# Fitting a minibinder to ribosomal protein uL5

A binder at this site has to cover greasy side chains on a sheet and its neighboring loops and helices, while also accommodating the charges and backbone groups scattered among them. Burying the former is generally favorable, but burying the latter without partners is costly. The target is large ribosomal subunit protein uL5 from Protochlamydia amoebophila, and the binder is a helical miniprotein of 89 residues.

Target sequence: MSRLKKRYLADVKPELQKKFAYKNLMQVPGLVKVVINMGIAEASKDKNSIQDCVKEMTMLSGQKPVITKAKKAISNFKLREDQPIGVKVTLRGQRMFDFIDRFVNIVCPRIRDFRGFPSKCDGMGNYTLGLDDQQIFPEINLDEVKRTQGMHITFVTSAKTDEECVELLRLLGIPFKNLPISVAA

Starting design: GDRDRDRDRDRERDRRLERIMRELERLVAEGDPADADEIYRLMYEFLKEVMGDPEDARQQVLYLRTGSGGDVRAAFQIFLNLLEYLRNH

Predicted structure:
């Protein structure tokens, strides 16, 4: 069992129950999955950058990604079918917890001038943060990097409110701007 | 047959997407901050048809939203750039 999963069960889950007064432990929010997405936001540039994204995502996540695509041609907009848009990986279980553990303890300290992530979620128990540079991940070989590649990490939780989602992630170690940092033991 | 039903579905989808694009252009041009959620919802509906997967469309809208820093006008420009990419490839 991952170190962070043990900490969730022993410390984070009881603290959430205490703070939000859940009636039973089944109501306490937990992590469902983590989705990492590298989009070719300037997708008009270079189809070959997708293969670089596949390599880098495999290295930083430990799992082979899926290429996301435009599947349907749309005649009126002259959109072509089967065109790559980006890469994504969905992490669950032990890989999910191990990734978050590396992210908060190794990756976040490497972010320059870092004051914490914004604490505003987009609603129904999901939190998305953006990273501008893949090079903050130690798995990325700096000698082979040809371009700066951003990504978005989405934490999908079973939380029903933004407040519960943020507190879950904070207790797991995600550093939020203007909130106390939870330190792994 | 099946080809005729496919063409009818494609034409109706295309008309729906044209309506979505006209509404997006109108709302973005008006610049009312209260319309931001509707603008993102319309981009989602468009991308759902293009990508053929609701979860992928949802993730793509989150990517646009985060990459624009919450500026809906910037998010719409990124959306348009994606469409231009899809036209040229």
């Amino acid at each position: 069992m991952s170190r962070l999963k043990k900490r969730y069960l022993a410390d984070v889950k009881p603290e959430l129950q205490k703070k939000f007064a859940y009636k039973n432990l089944m109501q306490v929010p937990g992590l469902v999955k983590v989705v990492i997405n590298m989009g070719i936001a300037e997708a008009s540039k270079d189809k070959n950058s997708i293969q670089d994204c596949v390599k880098e995502m495999t290295m930083l996540s430990g799992q082979k990604p899926v290429i996301t695509k435009a599947k349907k041609a749309i005649s009126n907009f002259k959109l072509r079918e089967d065109q790559p848009i980006g890469v994504k990986v969905t992490l669950r279980g032990q890989r999910m917890f191990d990734f978050i553990d590396r992210f908060v303890n190794i990756v976040c300290p490497r972010i320059r001038d870092f004051r914490g992530f914004p604490s505003k979620c987009d609603g129904m128990g999901n939190y998305t943060l953006g990273l501008d540079d893949q090079q903050i991940f130690p798995e990325i070989n700096l000698d082979e990097v040809k371009r700066t590649q951003g990504m978005h990490i989405t934490f999908v939780t079973s939380a029903k409110t933004d407040e519960e989602c943020v507190e879950l992630l904070r207790l797991l170690g995600i550093p939020f701007k203007n909130l106390p940092i939870s330190v792994a033991a | 047959g099946d080809r005729d039903r496919d063409r009818d579905r494609d034409r109706e989808r295309d008309r729906r997407l044209e309506r979505i694009m006209r509404e997006l252009e109108r709302l973005v041009a008006e610049g009312d901050p209260a319309d931001a959620d509707e603008i993102y919802r319309l981009m989602y509906e468009f991308l759902k048809e293009v990508m053929g997967d609701p979860e992928d469309a949802r993730q793509q809208v989150l990517y646009l939203r985060t990459g624009s820093g919450g500026d809906v006008r910037a998010a719409f420009q990124i959306f348009l750039n994606l469409l231009e990419y899809l036209r040229n490839h």

All structures and effects on binding here are computed, not measured, and reflect how a predictive model judges the interface. Each trial makes one or more replacements in the reference, meaning the best design so far, and is compared with it.

## Helix 2 and the target's nonpolar side chains

Would replacing F with P at binder position 46 give a variant that binds less well than the reference? Yes, it is predicted to bind far less well. In the starting design, F46 on helix 2 rests against the target's F77, a ring also touched by binder residues L17, E18 and M21. With proline, the binder cannot be placed reliably on the target. Proline removes the aromatic surface and lacks the backbone NH that a helix needs, so the damage could involve both the contact and the fold.

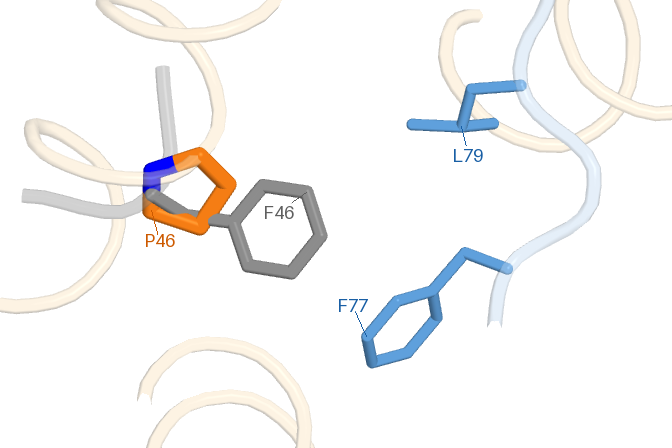
F to P at position 46, laid onto the earlier design's pose, with the old side chain in gray, the new one in orange and target residues F77 and L79 in blue. The close-ups each come from a single predicted structure, whose polar contacts are dashed; the discussion ignores those that don't recur across predictions.

What does M to Q at binder position 51 do to affinity? It lowers the predicted affinity. M51, also on helix 2, lies against I85 on a target strand, whereas the glutamine variant has no dependable docked arrangement. The two side chains have similar reach, which suggests that polarity is the trouble: an amide needs hydrogen bonds that an isoleucine side chain cannot supply.

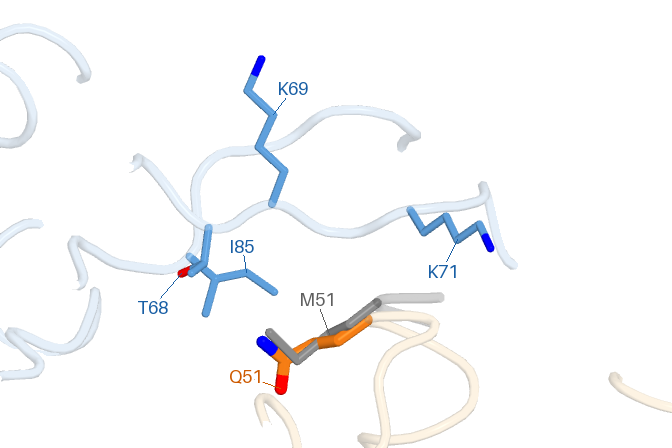
M to Q at position 51, with target residues T68, K69, K71 and I85.

## Helix 4 and the binder's tail

Would H to I at binder position 89 give a better binder? No, the prediction is for a worse one. H89 ends the chain and uses its backbone to form a hydrogen bond with the target's Q83. Isoleucine has the same backbone groups, yet the variant's placement is uncertain, so that contact does not explain the loss. A branched, greasy residue may simply suit these polar surroundings poorly.

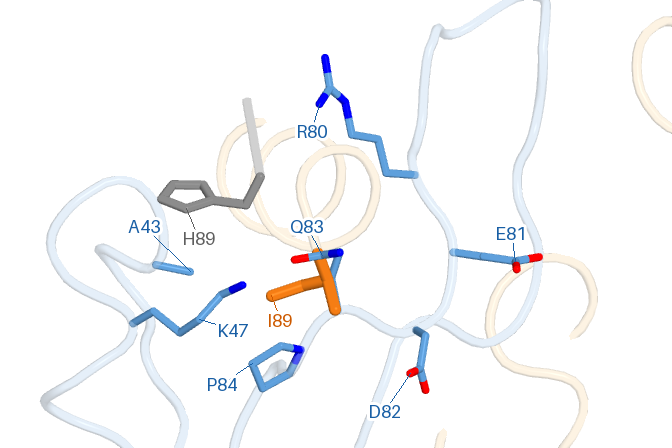
H to I at position 89, laid onto the earlier design's pose, with target residues including K47, R80 and Q83.

Is R to E at binder position 87 worth pursuing for binding? No, it is expected to bind worse. R87 on helix 4 forms a hydrogen bond to the backbone of the target's F77 and leans on target K78, while its own backbone bonds to target R80. No trustworthy complex emerges with glutamate. Its shorter, negative side chain cannot donate a hydrogen bond as arginine does, which may matter more than any attraction to the target's nearby positive charges.

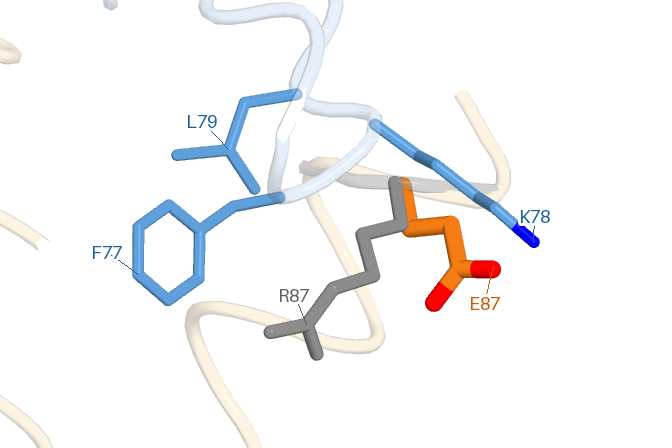
R to E at position 87, with target residues F77, K78 and L79.

Is it true that L to A at binder position 82, together with L to I at position 86, strengthens binding? It is false, as predicted binding gets weaker. On helix 4, L82 touches the target's I85. L86 touches target A70 and Q83 and pairs its backbone with that of target R80. The variant's position on the target is unresolved. Alanine shortens one side chain and isoleucine moves the other's branch toward the backbone, so either could loosen the fit, and the blame cannot be divided.

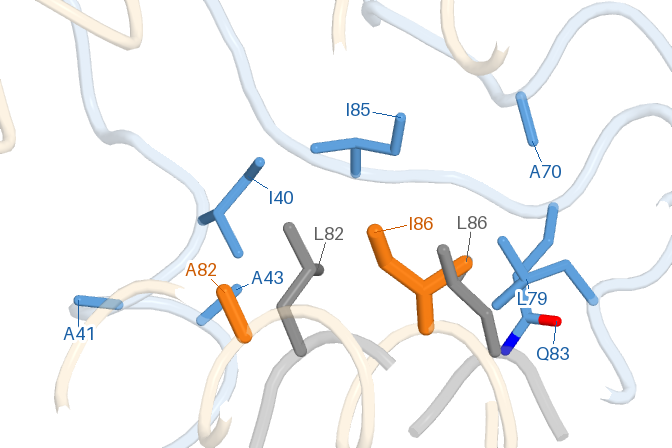
L to A at position 82 and L to I at position 86, with target residues including A70, Q83 and I85.

Is the variant with I to T at binder position 78 and L to F at position 82 worse at binding than the reference? Yes, it is computed to be far worse, and it finds no convincing seat on the target. I78 on helix 4 has no consistent target partner in the reference, while L82 meets target I85. A phenyl ring may be too bulky there, and threonine may destabilize the helix, but this trial does not separate the two effects.

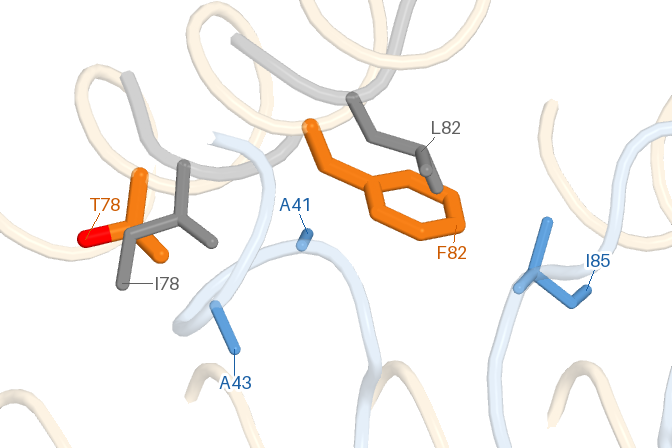
I to T at position 78 and L to F at position 82, with target residues A41, A43 and I85.

## Across helices 2, 3 and 4

Would K to R at binder position 48 make the design bind less well? No, it is predicted to bind about as well, and the replacement is not kept. Neither side chain makes a lasting contact with the target from this spot on helix 2. Exchanging one long positive residue for another presumably leaves the interface much as it is.

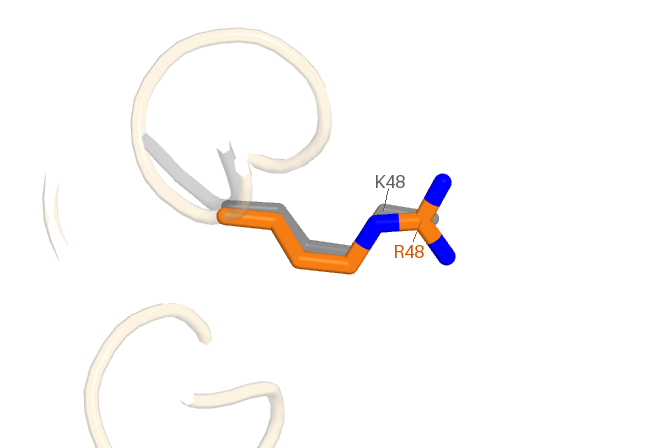
K to R at position 48, with no target residue near enough to be drawn.

What do T to H at binder position 66 and H to N at position 89 do to affinity? They leave predicted affinity about the same. T66 on helix 3 touches the target's H152, whereas histidine meets target T128 and L129. N89 preserves the backbone hydrogen bond to target Q83. Binder residues D56, Q60 and L62 also pick up contacts with target T68, I85 and H152, respectively. These additions bring no clear benefit, and the starting design remains the reference.

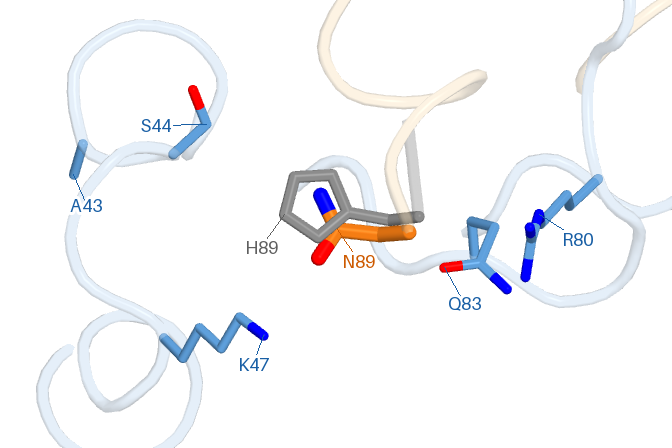
H to N at position 89, with target residues A43, S44, K47, R80 and Q83.

Would ordering R to H at binder position 65 with Y to H at position 85 give a better binder? No, the modelled binder is equivalent, and neither replacement is carried forward. Position 65 on helix 3 has no steady partner in either form. On helix 4, Y85 forms a hydrogen bond to the backbone of target P84, while histidine instead touches target I40. Elsewhere, binder V50 reaches target L79 and the backbone of binder Q59 bonds to target H152, but binder R13 nears the like charge of target K72. The gains and losses may roughly cancel.

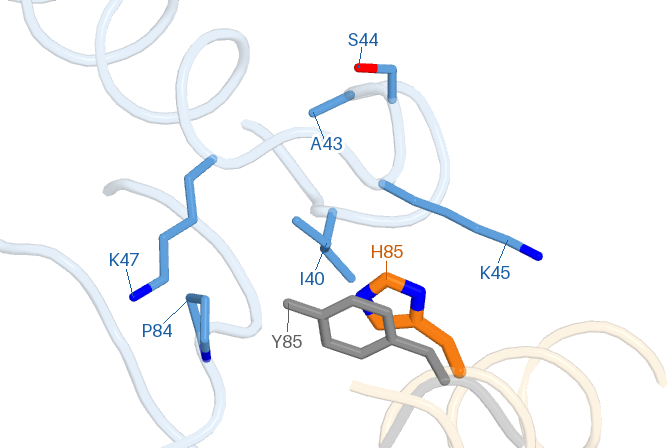
Y to H at position 85, with target residues including I40, K45, K47 and P84.

Is G to N at binder position 67, combined with L to V at position 83, worth pursuing? No, predicted binding is worse. G67 on helix 3 has no regular target contact, and L83 on helix 4 sits against L79 in a target loop. The variant's docking is too uncertain to describe. Valine may fall short of the loop, or asparagine may fit its surroundings poorly, and the pair does not reveal which.

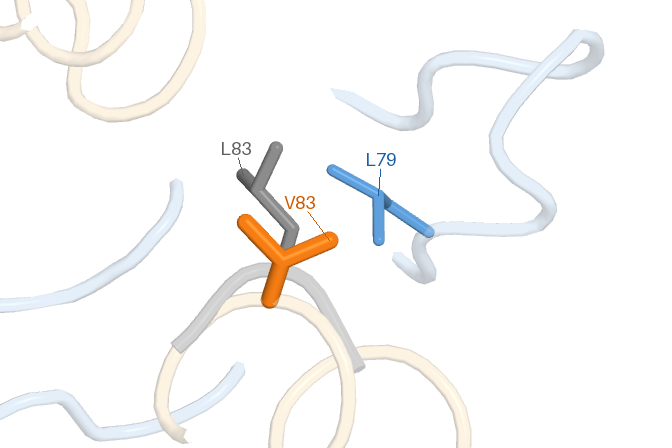
L to V at position 83, with target residue L79.

Is it true that L to N at binder position 83, on its own, strengthens binding? No, computed binding becomes far weaker. Leucine offers the target's L79 a matching hydrocarbon surface, and with asparagine no reliable complex is obtained. A short polar side chain that is also less at home in a helix probably cannot fill this role.

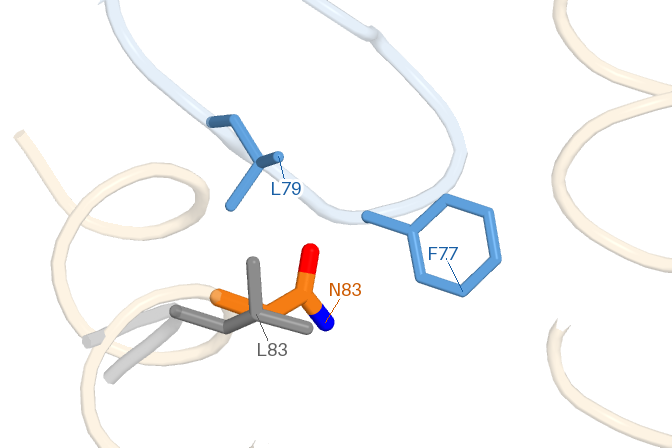
L to N at position 83, laid onto the earlier design's pose, with target residues F77 and L79.

## Helix 3 and the target's sheet

Is G to M at binder position 67 worse for binding than the reference? No, it is predicted to be better, and this variant becomes the reference. Where glycine makes no steady contact, methionine reaches the target's G130, G150 and M151. Binder Q60 also meets target I85, and binder L62 meets target T128 and H152. The target's glycines have no side chains, plausibly leaving room for a flexible nonpolar group. Methionine also favors a helix more than glycine does, which may help.

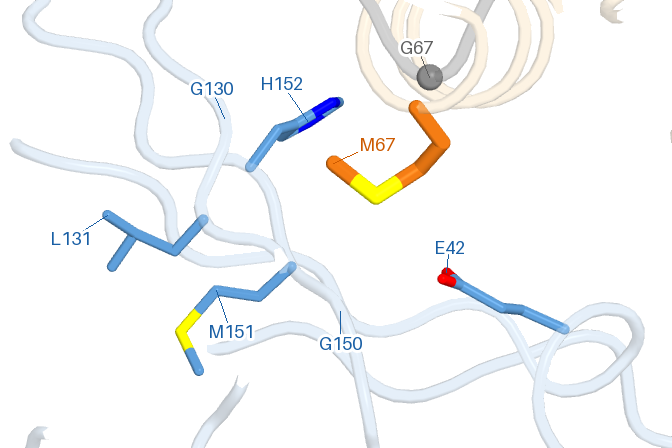
G to M at position 67, with target residues including G130, G150, M151 and H152.

Would adding T to M at binder position 66 and H to N at position 89 make the design bind less well? No, it is expected to bind better, and both replacements join M67 in the reference. M66 keeps threonine's contact with target H152 and extends across target T128, L129 and G130. At the tail, N89 bonds to the backbone of target K45 and, through its own backbone, to target K47, in place of the bond to target Q83. Binder Y63 gains a hydrogen bond to target Q149, and binder Y85 settles against target K45 and K47. Binder L62 and M67 lose touch with target T128 and G130, respectively.

The earlier pairing of N89 with H66 makes little difference, so it is tempting to credit methionine's wider coverage of the sheet. That pairing lacks M67, however, and neither replacement is tested alone, so the gain belongs to the pair.

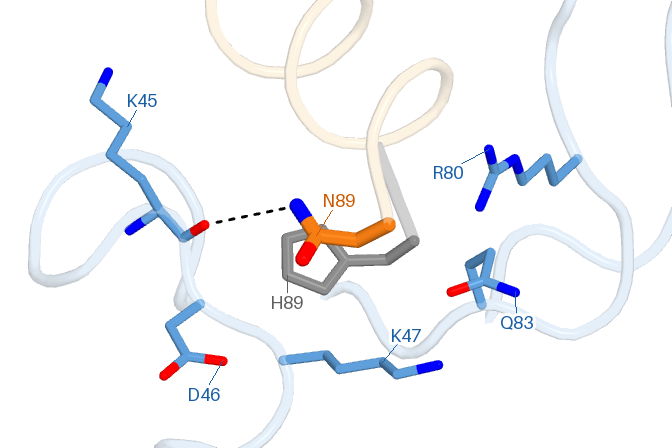
H to N at position 89, with target residues K45, D46, K47, R80 and Q83.

## The middle of helix 4

What does I to R at binder position 78 do to affinity? It raises the predicted affinity, and R78 is carried forward. In the current reference, isoleucine only grazes E42 on a target helix. Arginine lies along that glutamate and forms a salt bridge with it, so added reach and a complementary charge are the likely reasons. Meanwhile, binder D56 gains a contact with target T68, and binder L82 loses one with target A41.

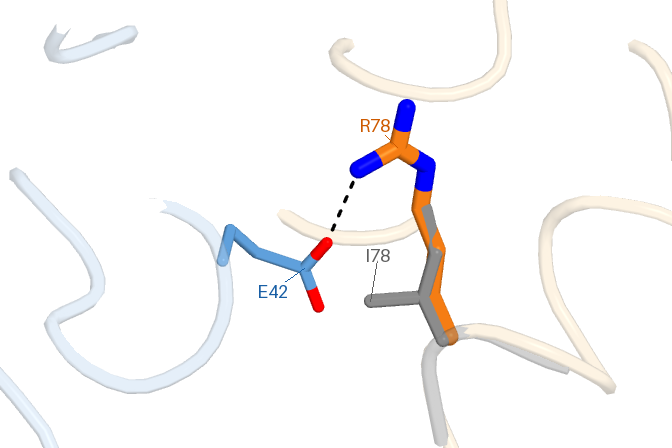
I to R at position 78, with target residue E42.

Would L to W at binder position 82 give a better binder than the reference? No, it gives a far worse one in the prediction. Leucine fits against the target's I85, but the tryptophan variant has no credible bound arrangement. Both residues are hydrophobic, so size and shape are the probable obstacles. The earlier losses involving alanine and phenylalanine here are consistent with a leucine-sized space, although each comes with a second replacement.

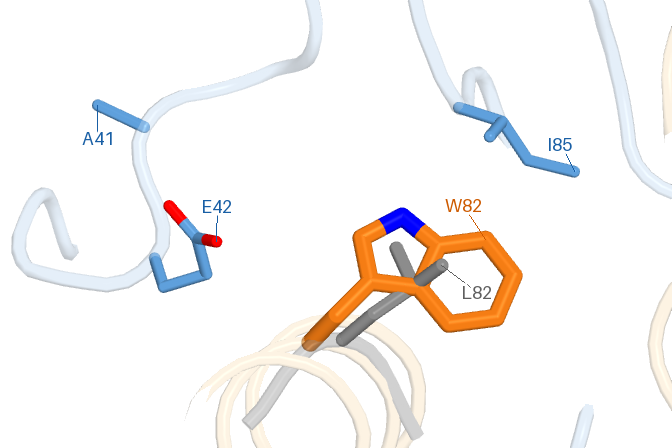
L to W at position 82, with target residues A41, E42 and I85.

## Around the target's I85 and K88

Is Q to M at binder position 60 worth pursuing for binding? No, the modelled binding is worse. Both side chains reach the target's I85 from helix 3, but other contacts shift. Binder Q59 gives up its hydrogen bond and packing with target H152, instead bonding to target N37 and, through its backbone, to H152. Binder V50 gains target L79, while binder Y85 loses target A41. The rearrangement may be costly, though the contacts offer no clear explanation.

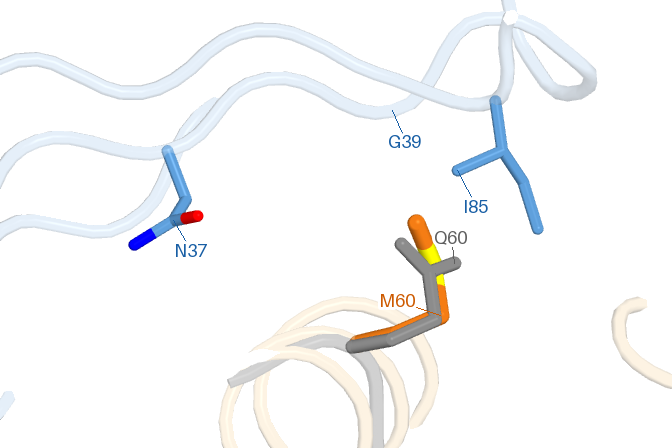
Q to M at position 60, with target residues N37, G39 and I85.

Is it true that D to E at binder position 56 strengthens binding? It is false, since binding is predicted to weaken. D56 on helix 3 touches the target's T68 and forms a salt bridge with target K88. Glutamate keeps the first contact but loses the bridge, and binder L86 also parts from target I85. With the charge unchanged, the likely cause is that the extra methylene misplaces the carboxylate.

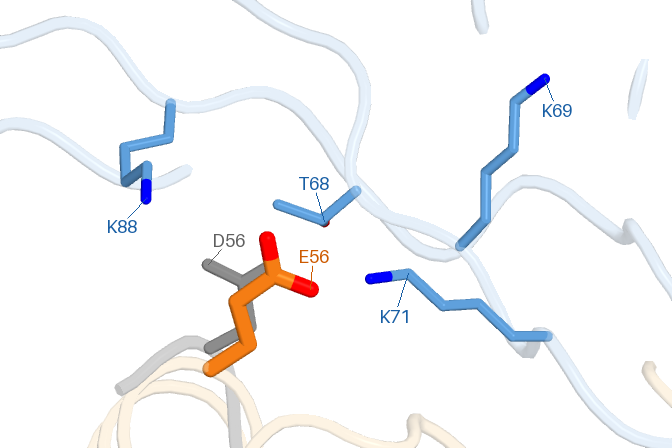
D to E at position 56, with target residues T68, K69, K71 and K88.

Is M to E at binder position 51 worse for binding than the reference? Yes, it is computed to be far worse. Methionine on helix 2 covers the target's I85, whereas glutamate holds no stable contact. Binder Q59, Q60 and Y63 also lose contacts with target H152, I85 and Q149, respectively. Together with the glutamine result, this suggests that the position needs a nonpolar side chain, as a charge is expensive to bury beside isoleucine.

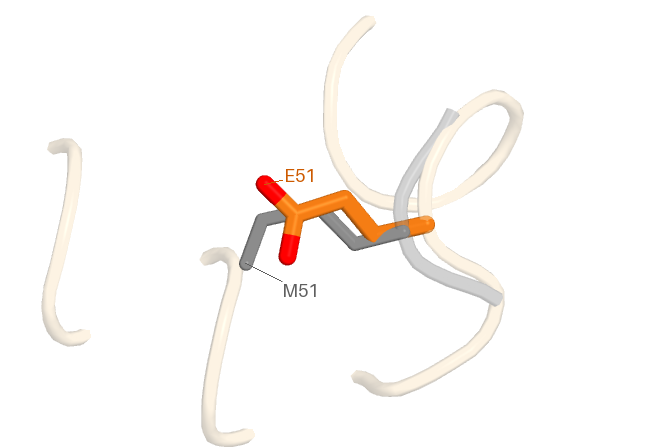
M to E at position 51, with the old binder laid onto the new pose and no target residue near enough to be drawn.

## What the target asks of a binder

The best design of the series carries T to M at position 66, G to M at position 67, I to R at position 78 and H to N at position 89. It is predicted to bind far better than the starting design, and its interface is modelled with confidence.

Final design: GDRDRDRDRDRERDRRLERIMRELERLVAEGDPADADEIYRLMYEFLKEVMGDPEDARQQVLYLRMMSGGDVRAAFQRFLNLLEYLRNN

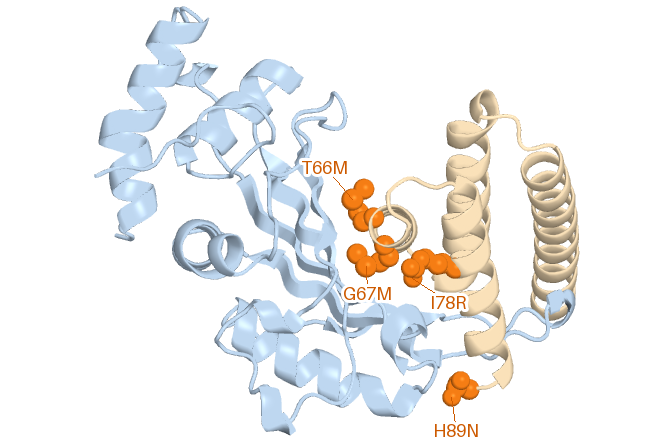
The whole final complex, with the target in pale blue, the binder in pale orange and the side chains that differ from the start as orange spheres.

The predictions favor a closely fitted nonpolar core, with binder F46 against target F77, binder M51 and L82 against target I85, and binder L83 against target L79. They also favor extending helix 3's coverage of the target sheet with long, flexible nonpolar side chains. Binder M67 has support on its own, and M66 in combination with N89.

Around that core, the favored polar residues have both suitable chemistry and suitable reach: binder D56 for target K88, binder R78 for target E42, and binder R87 for the backbone of target F77. Binder Y63 and Y85 add ring contacts and hydrogen bonds to the target backbone, although Y63 is never varied and histidine at position 85 is tolerated in a paired trial.

The predictions argue against proline at binder position 46, polar residues at 51 or 83, a bulky ring at 82 and reversed charge at 87. They also disfavor lengthening the acid at 56, or trading polar residues for methionine at 60 or isoleucine at 89.